The target is the tRNA threonylcarbamoyladenosine biosynthesis protein TsaE from Desulfatibacillum.

Target sequence: MPEYSRTFETNTASQTQDLGRRLGKTLKKGCVIALVGDLGAGKTCFVQGLARGLGVPEEVPITSPSYTLVNEYPARLTLQHADLYRLTGDADLEDIGLFDLADDQSVVVVEWADRSDFEDLKPDLFIHISAIEEMKRKIFLHPTGQPMVNLIKGLIFKF

Starting minibinder sequence: GRGRARVTVVAILVGLPGRPTLRVRVVNPVVETDDPEARRLVREILALADELEELAKGPVDVDRARELQARVIALQRELRRR

Structure prediction before any mutation:
């Protein structure tokens, strides 16, 4: 298999948040994560969990980024959270500088609704969250590069 | 053109949602070009970065920061096309 992917199903917002938390706890160095899903699919819920796993204190709320600005949350691995949902398809994401924010100590999470352009982003991890029933979510993870593949293979989450 | 020019400026909000602070990063600048328009764009981008830094010295006007950063992104796109 030249590619690897993994899919999880969650039945509650709390489970979606827990999956994000487990991923955050497992990450050992910085990376770029592309996060895709429709409005209301659970992206913010997942990022809230991820932030806790990275070490963002519980009392610090995680909110959606303003257009063009990056929200940064210092932690064991600093979370840098951006939403590029409204950027047009003619934008080169490398020119916006998000990859330049990535380093060994920062996890850059980019929310992006248009899946057709995710390969131009070249994330270390692509995540797609979709609703399959009223409270149920399907969370698809596609890692790039052997280190991320190994990390995702070892990710433990039951439901 | 004959050279390359790239200046990337990212405006970052820290400490949301209470009293956020603004950080400005100028990342990996490359100015290896004789193209006068590319050089002008670089100067404009850096001038906007200076405005963002001034904004960062006091209570952060998030709307103004958003506006300035939108102009930075537009100029960075124009610079890339050269």
């Amino acid at each position: 298999m030249p590619e690897y992917s993994r899919t999880f199903e969650t039945n509650t917002a709390s489970q979606t948040q827990d999956l994000g938390r487990r991923l955050g706890k497992t990450l050992k160095k910085g990376c770029v994560i592309a996060l895709v899903g429709d409005l209301g699919a659970g992206k913010t819920c997942f990022v809230q969990g991820l932030a806790r796993g990275l070490g963002v204190p519980e009392e610090v709320p995680i909110t959606s980024p303003s257009y063009t600005l990056v929200n940064e949350y210092p932690a064991r691995l600093t979370l840098q959270h951006a939403d590029l949902y409204r950027l047009t398809g003619d934008a080169d994401l490398e020119d916006i500088g998000l990859f330049d924010l990535a380093d060994d100590q920062s996890v850059v999470v980019v929310e992006w609704a248009d899946r057709s352009d995710f390969e131009d982003l070249k994330p270390d991890l692509f995540i797609h969250i979709s609703a399959i029933e009223e409270m149920k979510r399907k969370i698809f993870l596609h890692p790039t590069g052997q280190p991320m593949v190994n990390l995702i293979k070892g990710l433990i989450f039951k439901f | 053109g004959r050279g390359r020019a790239r200046v990337t400026v990212v405006a970052i909000l820290v400490g949301l949602p209470g009293r956020p602070t603004l950080r400005v990063r100028v990342v990996n600048p490359v100015v290896e070009t004789d193209d006068p328009e590319a050089r002008r764009l670089v100067r404009e981008i850096l001038a906007l970065a200076d405005e963002l830094e001034e904004l960062a010295k006091g209570p952060v006007d998030v709307d103004r920061a958003r506006e300035l950063q939108a102009r930075v992104i537009a100029l960075q796109r124009e610079l890339r096309r050269r």

All structures and outcomes here are computed, and none comes from a laboratory measurement.

## Variant 1

The edits p.Ile73Gln and p.Arg77Asn fall in the binder's second helix. Ile73 rests against target Thr68 and Ile96, while Arg77 grazes target Leu87 and Ala91. The predicted binding verdict is strongly unfavorable, so the starting design remains the running best. No reliable pose emerges. Losing a hydrophobic side chain beside target Ile96 is a plausible cause, though either edit could be responsible.

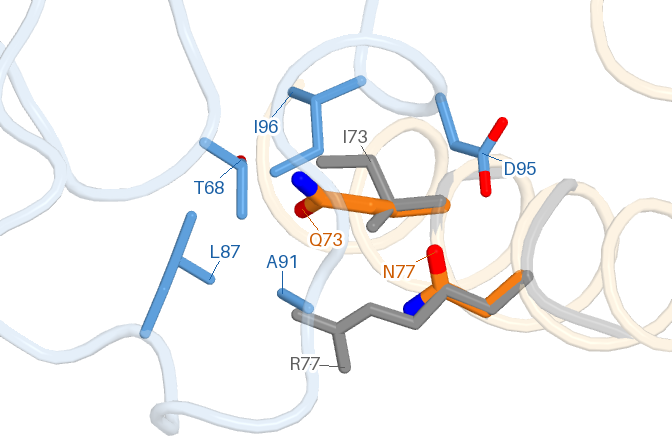
The p.Ile73Gln and p.Arg77Asn variant is laid onto the earlier pose near target Thr68, Leu87 and Ile96, with old side chains gray, new ones orange and target residues blue. Here and below, any dashes link polar atoms that lie close in one sampled model; the description keeps to bonds found in a majority of the models.

## Variant 2

Here p.Thr8Tyr accompanies p.Arg80Thr. Thr8, in the first strand, skims target Asp95 to Gly97 and Asp100; Arg80, in the second helix, forms salt bridges with target Asp92 and Asp95. This binder is predicted to bind far more weakly than the running best and is dropped. Its placement is uncertain. A crowding ring, lost charge pairing or both may be involved.

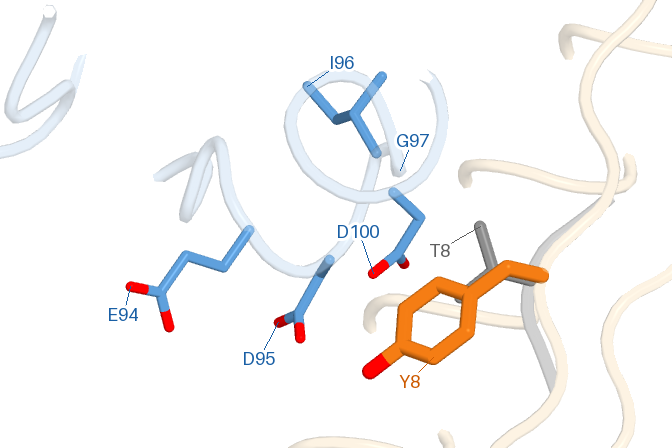
The p.Thr8Tyr edit, laid onto the earlier pose, appears with target Asp95, Gly97 and Asp100.

## Variant 3

The edits p.Val62Asp and p.Ala70Asn alter the second helix, where Val62 lightly meets target Ser66 and Leu69, and Ala70 grazes target Thr68. This form is expected to perform on a par with the running best, which stays. Asn70 hydrogen-bonds to target Tyr67 and Thr68, Asp62 finds no lasting partner, and binder Val10 leaves target Gly97. Gains and losses may cancel.

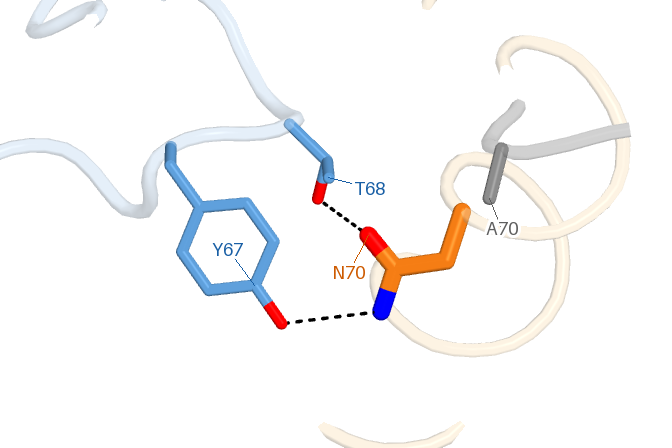
The p.Ala70Asn edit is shown with target Tyr67 and Thr68.

## Variant 4

Next, p.Ile12Tyr joins p.Arg80Gln. Ile12, in the first strand, lies against target Val70 and Glu72, and Arg80 pairs with target Asp92 and Asp95. The computed verdict is strongly unfavorable, and neither edit is kept. The model cannot place this binder with confidence. Tyrosine may be too bulky where the two proteins' strands meet, but the lost salt bridges could also contribute.

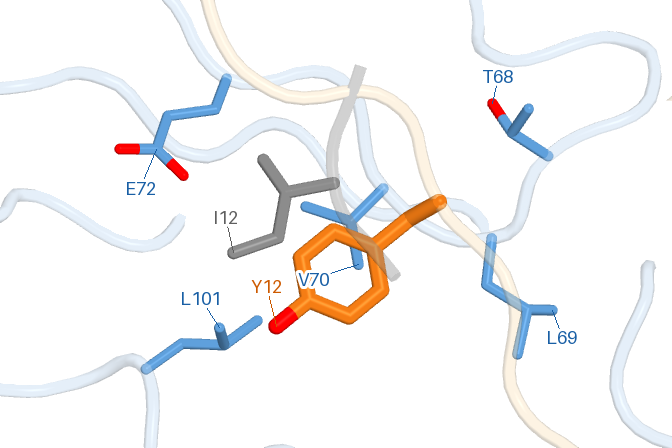
The p.Ile12Tyr edit is shown with target Val70, Glu72 and Leu101.

## Variant 5

The edits p.Ile73Tyr and p.Arg80Ile replace the helix residues facing target Thr68 and Ile96, and Asp92 and Asp95, respectively. This binder is predicted to bind about as strongly as the running best and is not adopted. Tyr73 retains both neighbors, reaches target Leu87 and hydrogen-bonds to the Thr68 backbone. Ile80 only leans on Asp95, and binder Gln76 loses its hydrogen bond there. The Arg80 salt bridges thus seem dispensable, at least alongside Tyr73.

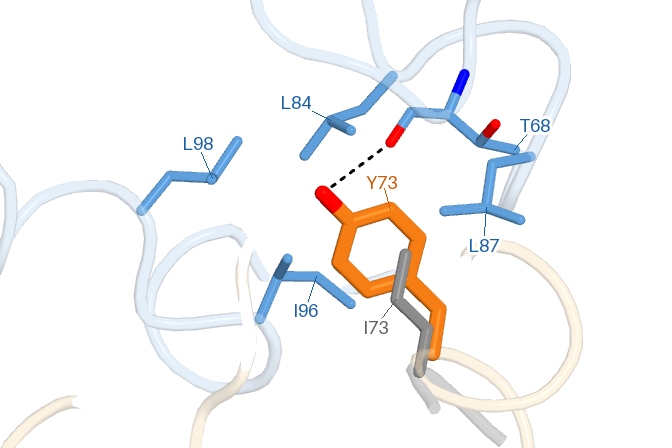
The p.Ile73Tyr edit is shown with target Thr68, Leu87 and Ile96.

## Variant 6

Alone, p.Ala70Val enlarges the helix residue that grazes target Thr68. In the model, this form performs on a par with the running best, which stands. Val70 contacts target Tyr67 and Thr68, while binder Arg80 loses some packing with target Asp92. Like asparagine earlier, valine seems to fit without a net benefit.

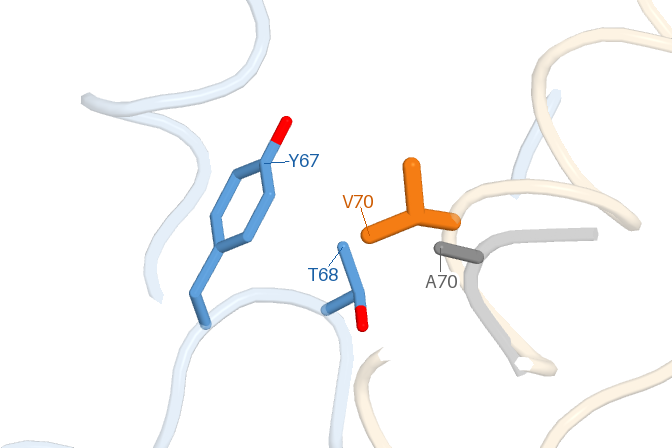
The p.Ala70Val edit is shown with target Tyr67 and Thr68.

## Variant 7

The edit p.Ala11Phe changes a first-strand residue whose backbone hydrogen-bonds to that of target Val70. The predicted verdict is strongly unfavorable, and alanine stays. No dependable pose is found, and this time one edit is responsible. Phenylalanine can make the same backbone bond, so its bulk probably disrupts the strand pairing or the binder's own fold.

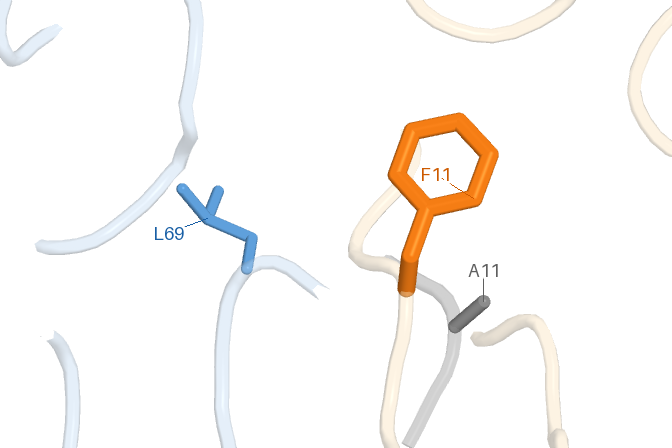
The p.Ala11Phe edit is shown with target Leu69.

## Variant 8

The second helix receives p.Arg66Glu, p.Gln69Met and p.Gln76Lys. Arg66 has a backbone hydrogen bond with target Thr68, Gln69 lies against target Thr68 and Leu69, and Gln76 bonds to the target Asp95 backbone. This binder is predicted to bind more strongly than the running best and replaces it.

Glu66 hydrogen-bonds to target Ser66 and contacts Leu69, Met69 rests on Thr68, and Lys76 preserves the Asp95 bond. Methionine may suit Thr68's methyl group, and lysine the acidic surroundings, but their contributions cannot be separated from that of Glu66.

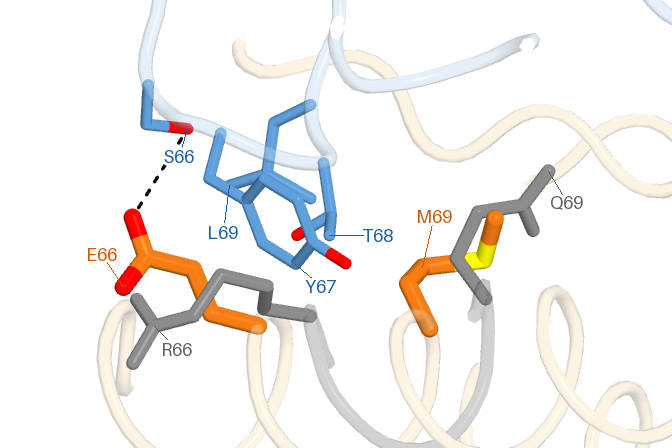
The p.Arg66Glu and p.Gln69Met edits are shown with target Ser66, Thr68 and Leu69.

## Variant 9

The edit p.Val26Arg changes a second-strand residue without a stable target contact. This form is expected to match the running best and is not retained. Arg26 also finds no partner. Contacts appear elsewhere, including a hydrogen bond from binder Thr8 to target Asp100, with no evident payoff.

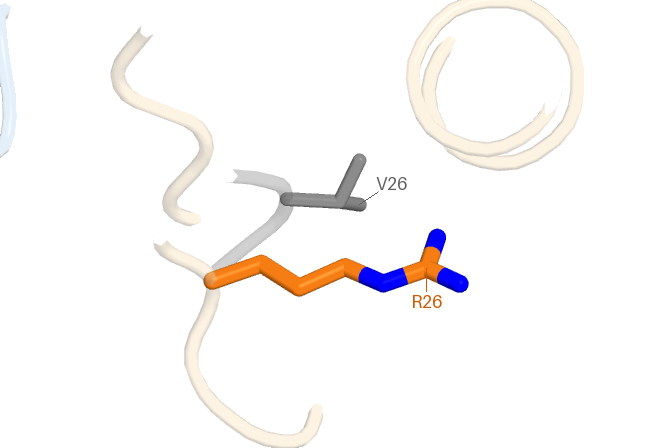
The p.Val26Arg edit is shown with no target residue near enough to draw.

## Variant 10

The first strand receives p.Val14His and p.Gly15Met. Val14 touches target Glu72 and Pro74, and Gly15 pairs with the Glu72 backbone. The computed verdict is neutral, so both are left behind. His14 adds a hydrogen bond to Glu72, while Met15 keeps the pairing and lies along target Asn71 to Tyr73. There appears to be room for larger residues, though filling it need not help.

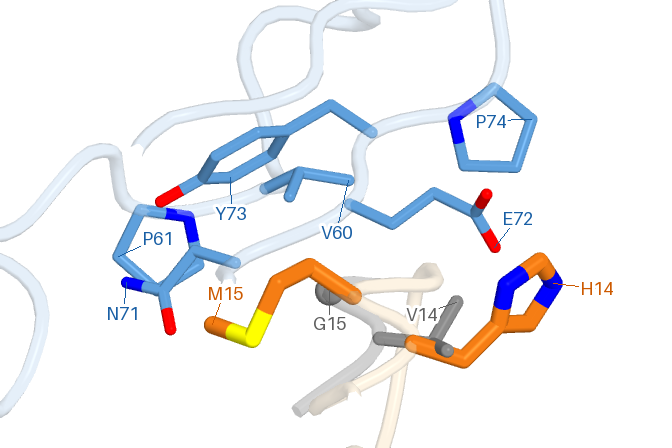
The p.Val14His and p.Gly15Met edits are shown with target Asn71, Glu72, Tyr73 and Pro74.

## Variant 11

Now p.Gly15Gln accompanies p.Glu51Gln. Gly15 pairs with the backbone of target Glu72; Glu51, in the first helix, has no steady target partner. This binder is predicted to bind more strongly than the running best, and both edits carry forward.

Gln15 keeps the pairing and contacts target Tyr73, and binder Arg77 gains a hydrogen bond to the target Thr88 backbone. Replacing flexible glycine may steady the strand, although methionine brought no gain alongside His14. Gln51 stays off the interface, yet removing a negative charge could also help against this acidic site.

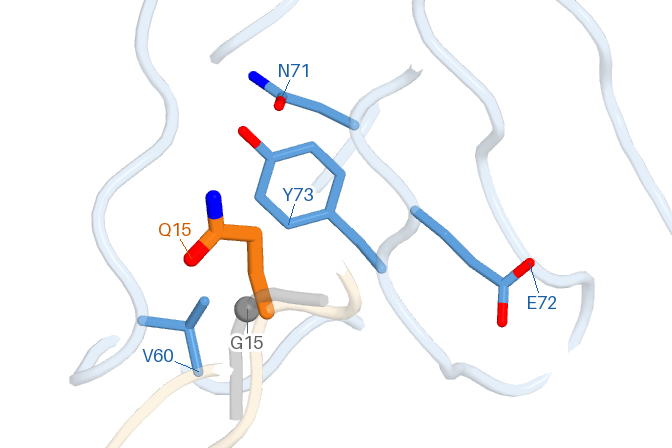
The p.Gly15Gln edit is shown with target Asn71, Glu72 and Tyr73.

## Variant 12

The edits p.Thr8Arg and p.Val10Leu enlarge two first-strand residues. Thr8 now skims target Glu94 and Gly97, and Val10 rests on Gly97. This form is modelled as on a par with the running best, which is retained. Arg8 forms a salt bridge with target Asp100, and Leu10 extends to target Leu98 and Leu101. Losses elsewhere, including binder Arg77's bond to target Thr88, may offset these well-matched contacts.

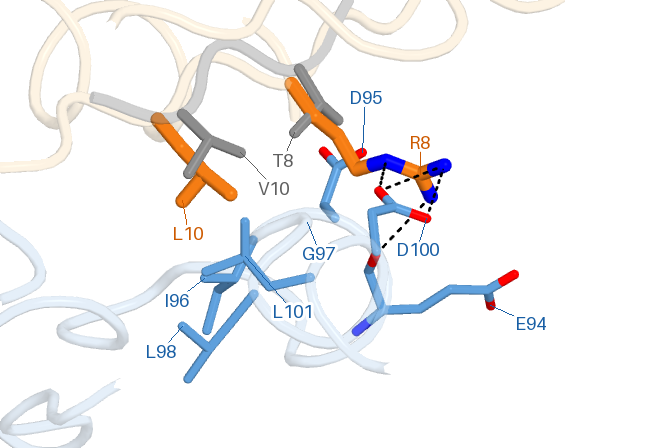
The p.Thr8Arg and p.Val10Leu edits are shown with target Gly97, Leu98, Asp100 and Leu101.

## Variant 13

This variant combines p.Val14Thr, p.Val62Ala and p.Arg81Glu. Strand residue Val14 touches target Glu72 and Pro74, while helix residues Val62 and Arg81 graze target Leu69 and Asp90, respectively. The predicted verdict is unfavorable, and all three are discarded. Thr14 trades packing against Glu72 for a hydrogen bond, Ala62 still brushes Leu69, and Glu81 has no partner. Binder Arg77's bond to target Thr88 disappears. Repulsion between Glu81 and Asp90 is plausible but untested on its own.

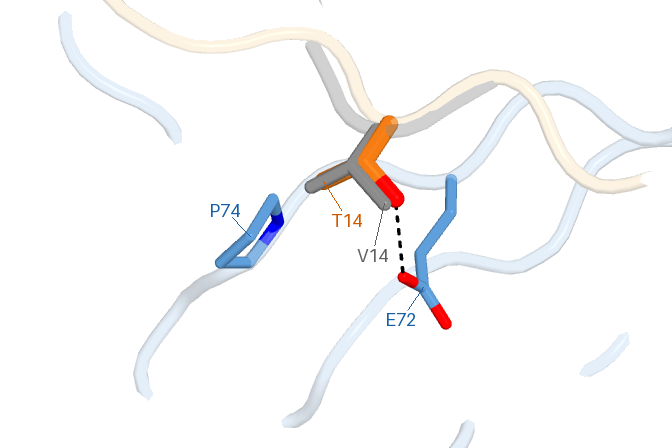
The p.Val14Thr edit is shown with target Glu72 and Pro74.

## Variant 14

The edit p.Val27Pro alters a second-strand residue lying against target Asp100. This binder is expected to bind about as strongly as the running best, so valine stays. Pro27 keeps the contact, while binder Arg80 loses its salt bridge to target Asp92. Proline often disrupts strands, but its position at this strand's end may make it tolerable.

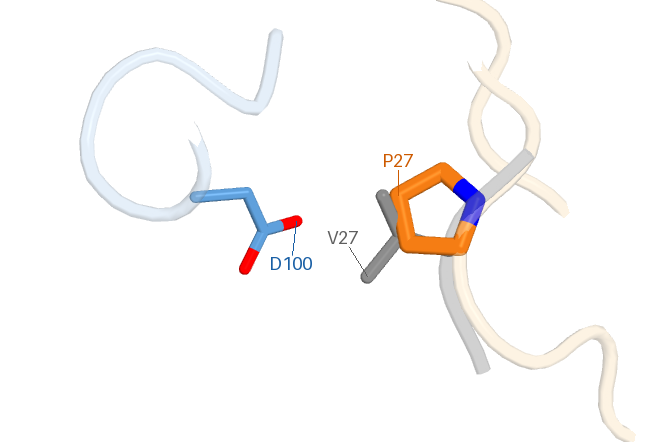
The p.Val27Pro edit is shown with target Asp100.

## Variant 15

With p.Arg25Lys, the second strand swaps a residue that hydrogen-bonds to the backbone of target Asp100. This form is predicted to perform level with the running best and is not kept. Lys25 makes the same bond, suggesting that either long, positive donor serves. Binder Arg77's bond to target Thr88 is lost without apparent cost.

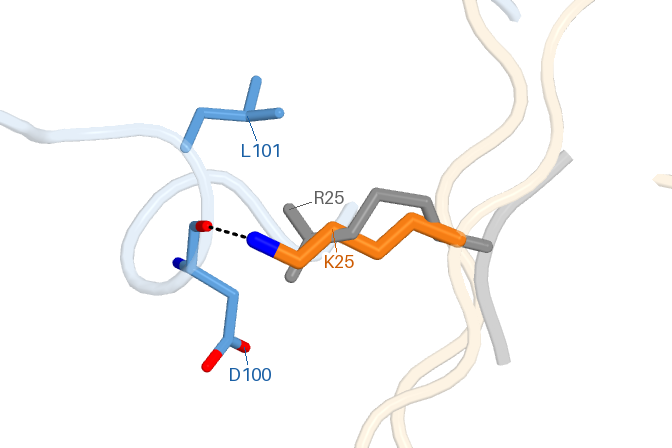
The p.Arg25Lys edit is shown with target Asp100 and Leu101.

## Variant 16

The edits p.Val10Met and p.Met69Leu change the strand residue against target Gly97 and the helix residue against target Thr68. The computed verdict is unfavorable, so the running best holds. Met10 contacts target Ile96 and Leu101 instead, and Leu69 shifts to the target's own Leu69. Binder Arg25 and Arg77 lose their hydrogen bonds to the target backbone. Both edits stay hydrophobic, so shape is the likelier problem, at either position or both.

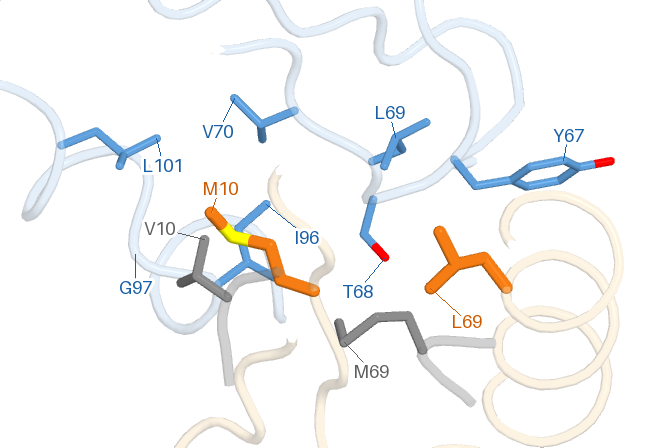
The p.Val10Met and p.Met69Leu edits are shown with target Thr68, Leu69, Ile96 and Leu101.

## Variant 17

The edit p.Pro20Gln changes a second-strand residue with no lasting target contact. This binder is predicted to bind more strongly than the running best and takes its place. Gln20 also stays clear of the target, but binder Gln15 gains a hydrogen bond to target Asn71, and binder Arg80 loses its salt bridge to target Asp92. The effect seems indirect: removing proline may relax the neighboring loop and strand.

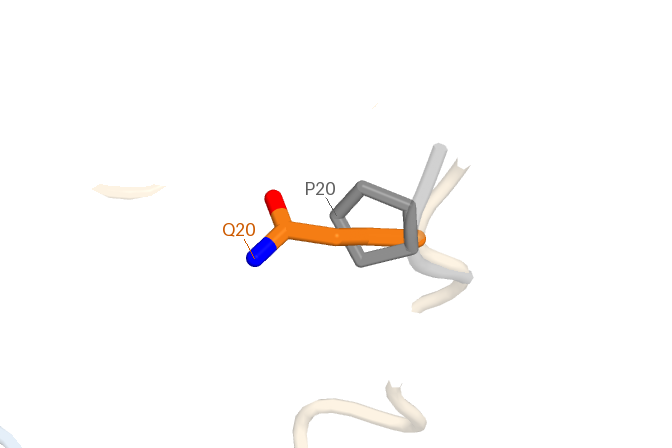
The p.Pro20Gln edit is shown with no target residue near enough to draw.

## Variant 18

The edits p.Asn28Glu, in a loop, and p.Glu53Asp, in the first helix, replace residues with no stable target contact in the running best. This form is expected to perform on a par with it and is not adopted. Neither new residue engages the target, which probably explains the indifference.

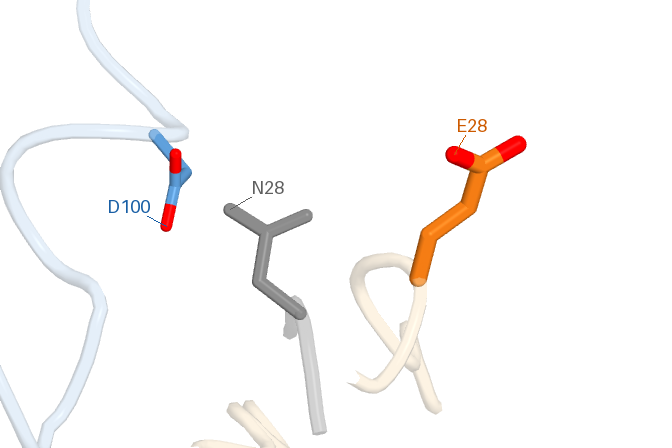
The p.Asn28Glu edit is shown with target Asp100.

## The best design

Variant 17 is the overall best, carrying p.Gly15Gln, p.Pro20Gln, p.Glu51Gln, p.Arg66Glu, p.Gln69Met and p.Gln76Lys. It is predicted to bind far better than the starting design, with a confidently modelled interface.

Final sequence: GRGRARVTVVAILVQLPGRQTLRVRVVNPVVETDDPEARRLVREILALADQLEELAKGPVDVDRAEELMARVIALKRELRRR

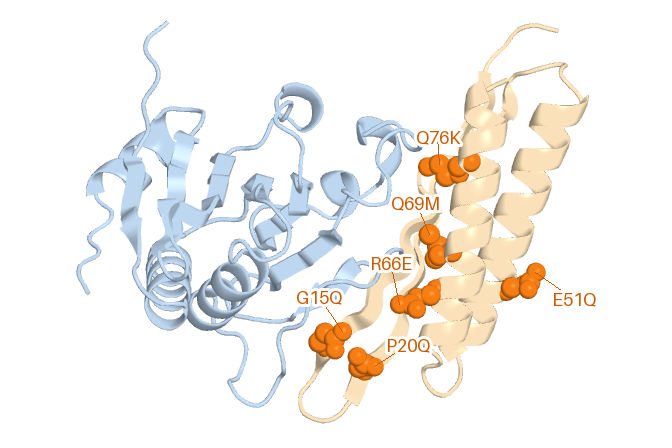
The final complex shows the target in pale blue, the binder in pale orange and side chains that differ from the start as orange spheres.

## What this target wants

The predictions favor a binder strand whose residues 11, 13 and 15 pair through their backbones with target Val70 and Glu72. They favor small alanine at 11, the original valines and isoleucine at 10, 14 and 12, and glutamine at 15, reaching target Asn71 and Tyr73. Behind this strand, glutamine is preferred to proline at 20.

On the binder's second helix, the favored combination is Glu66 bonding to target Ser66, Met69 against target Thr68, and Lys76 at the target Asp95 backbone. Position 73 appears to want a substantial hydrophobic or aromatic group. Binder Arg6, Arg23 and Arg25 complement target Asp95, Glu72 and Asp100, respectively, with lysine also acceptable at 25.

The clearest edit to avoid is phenylalanine at 11. Tyrosine at 8 or 12, polar replacements at 73, 77 and 80, glutamate at 81, and methionine at 10 with leucine at 69 also warrant caution, though each fares poorly only in combinations that leave the cause unresolved.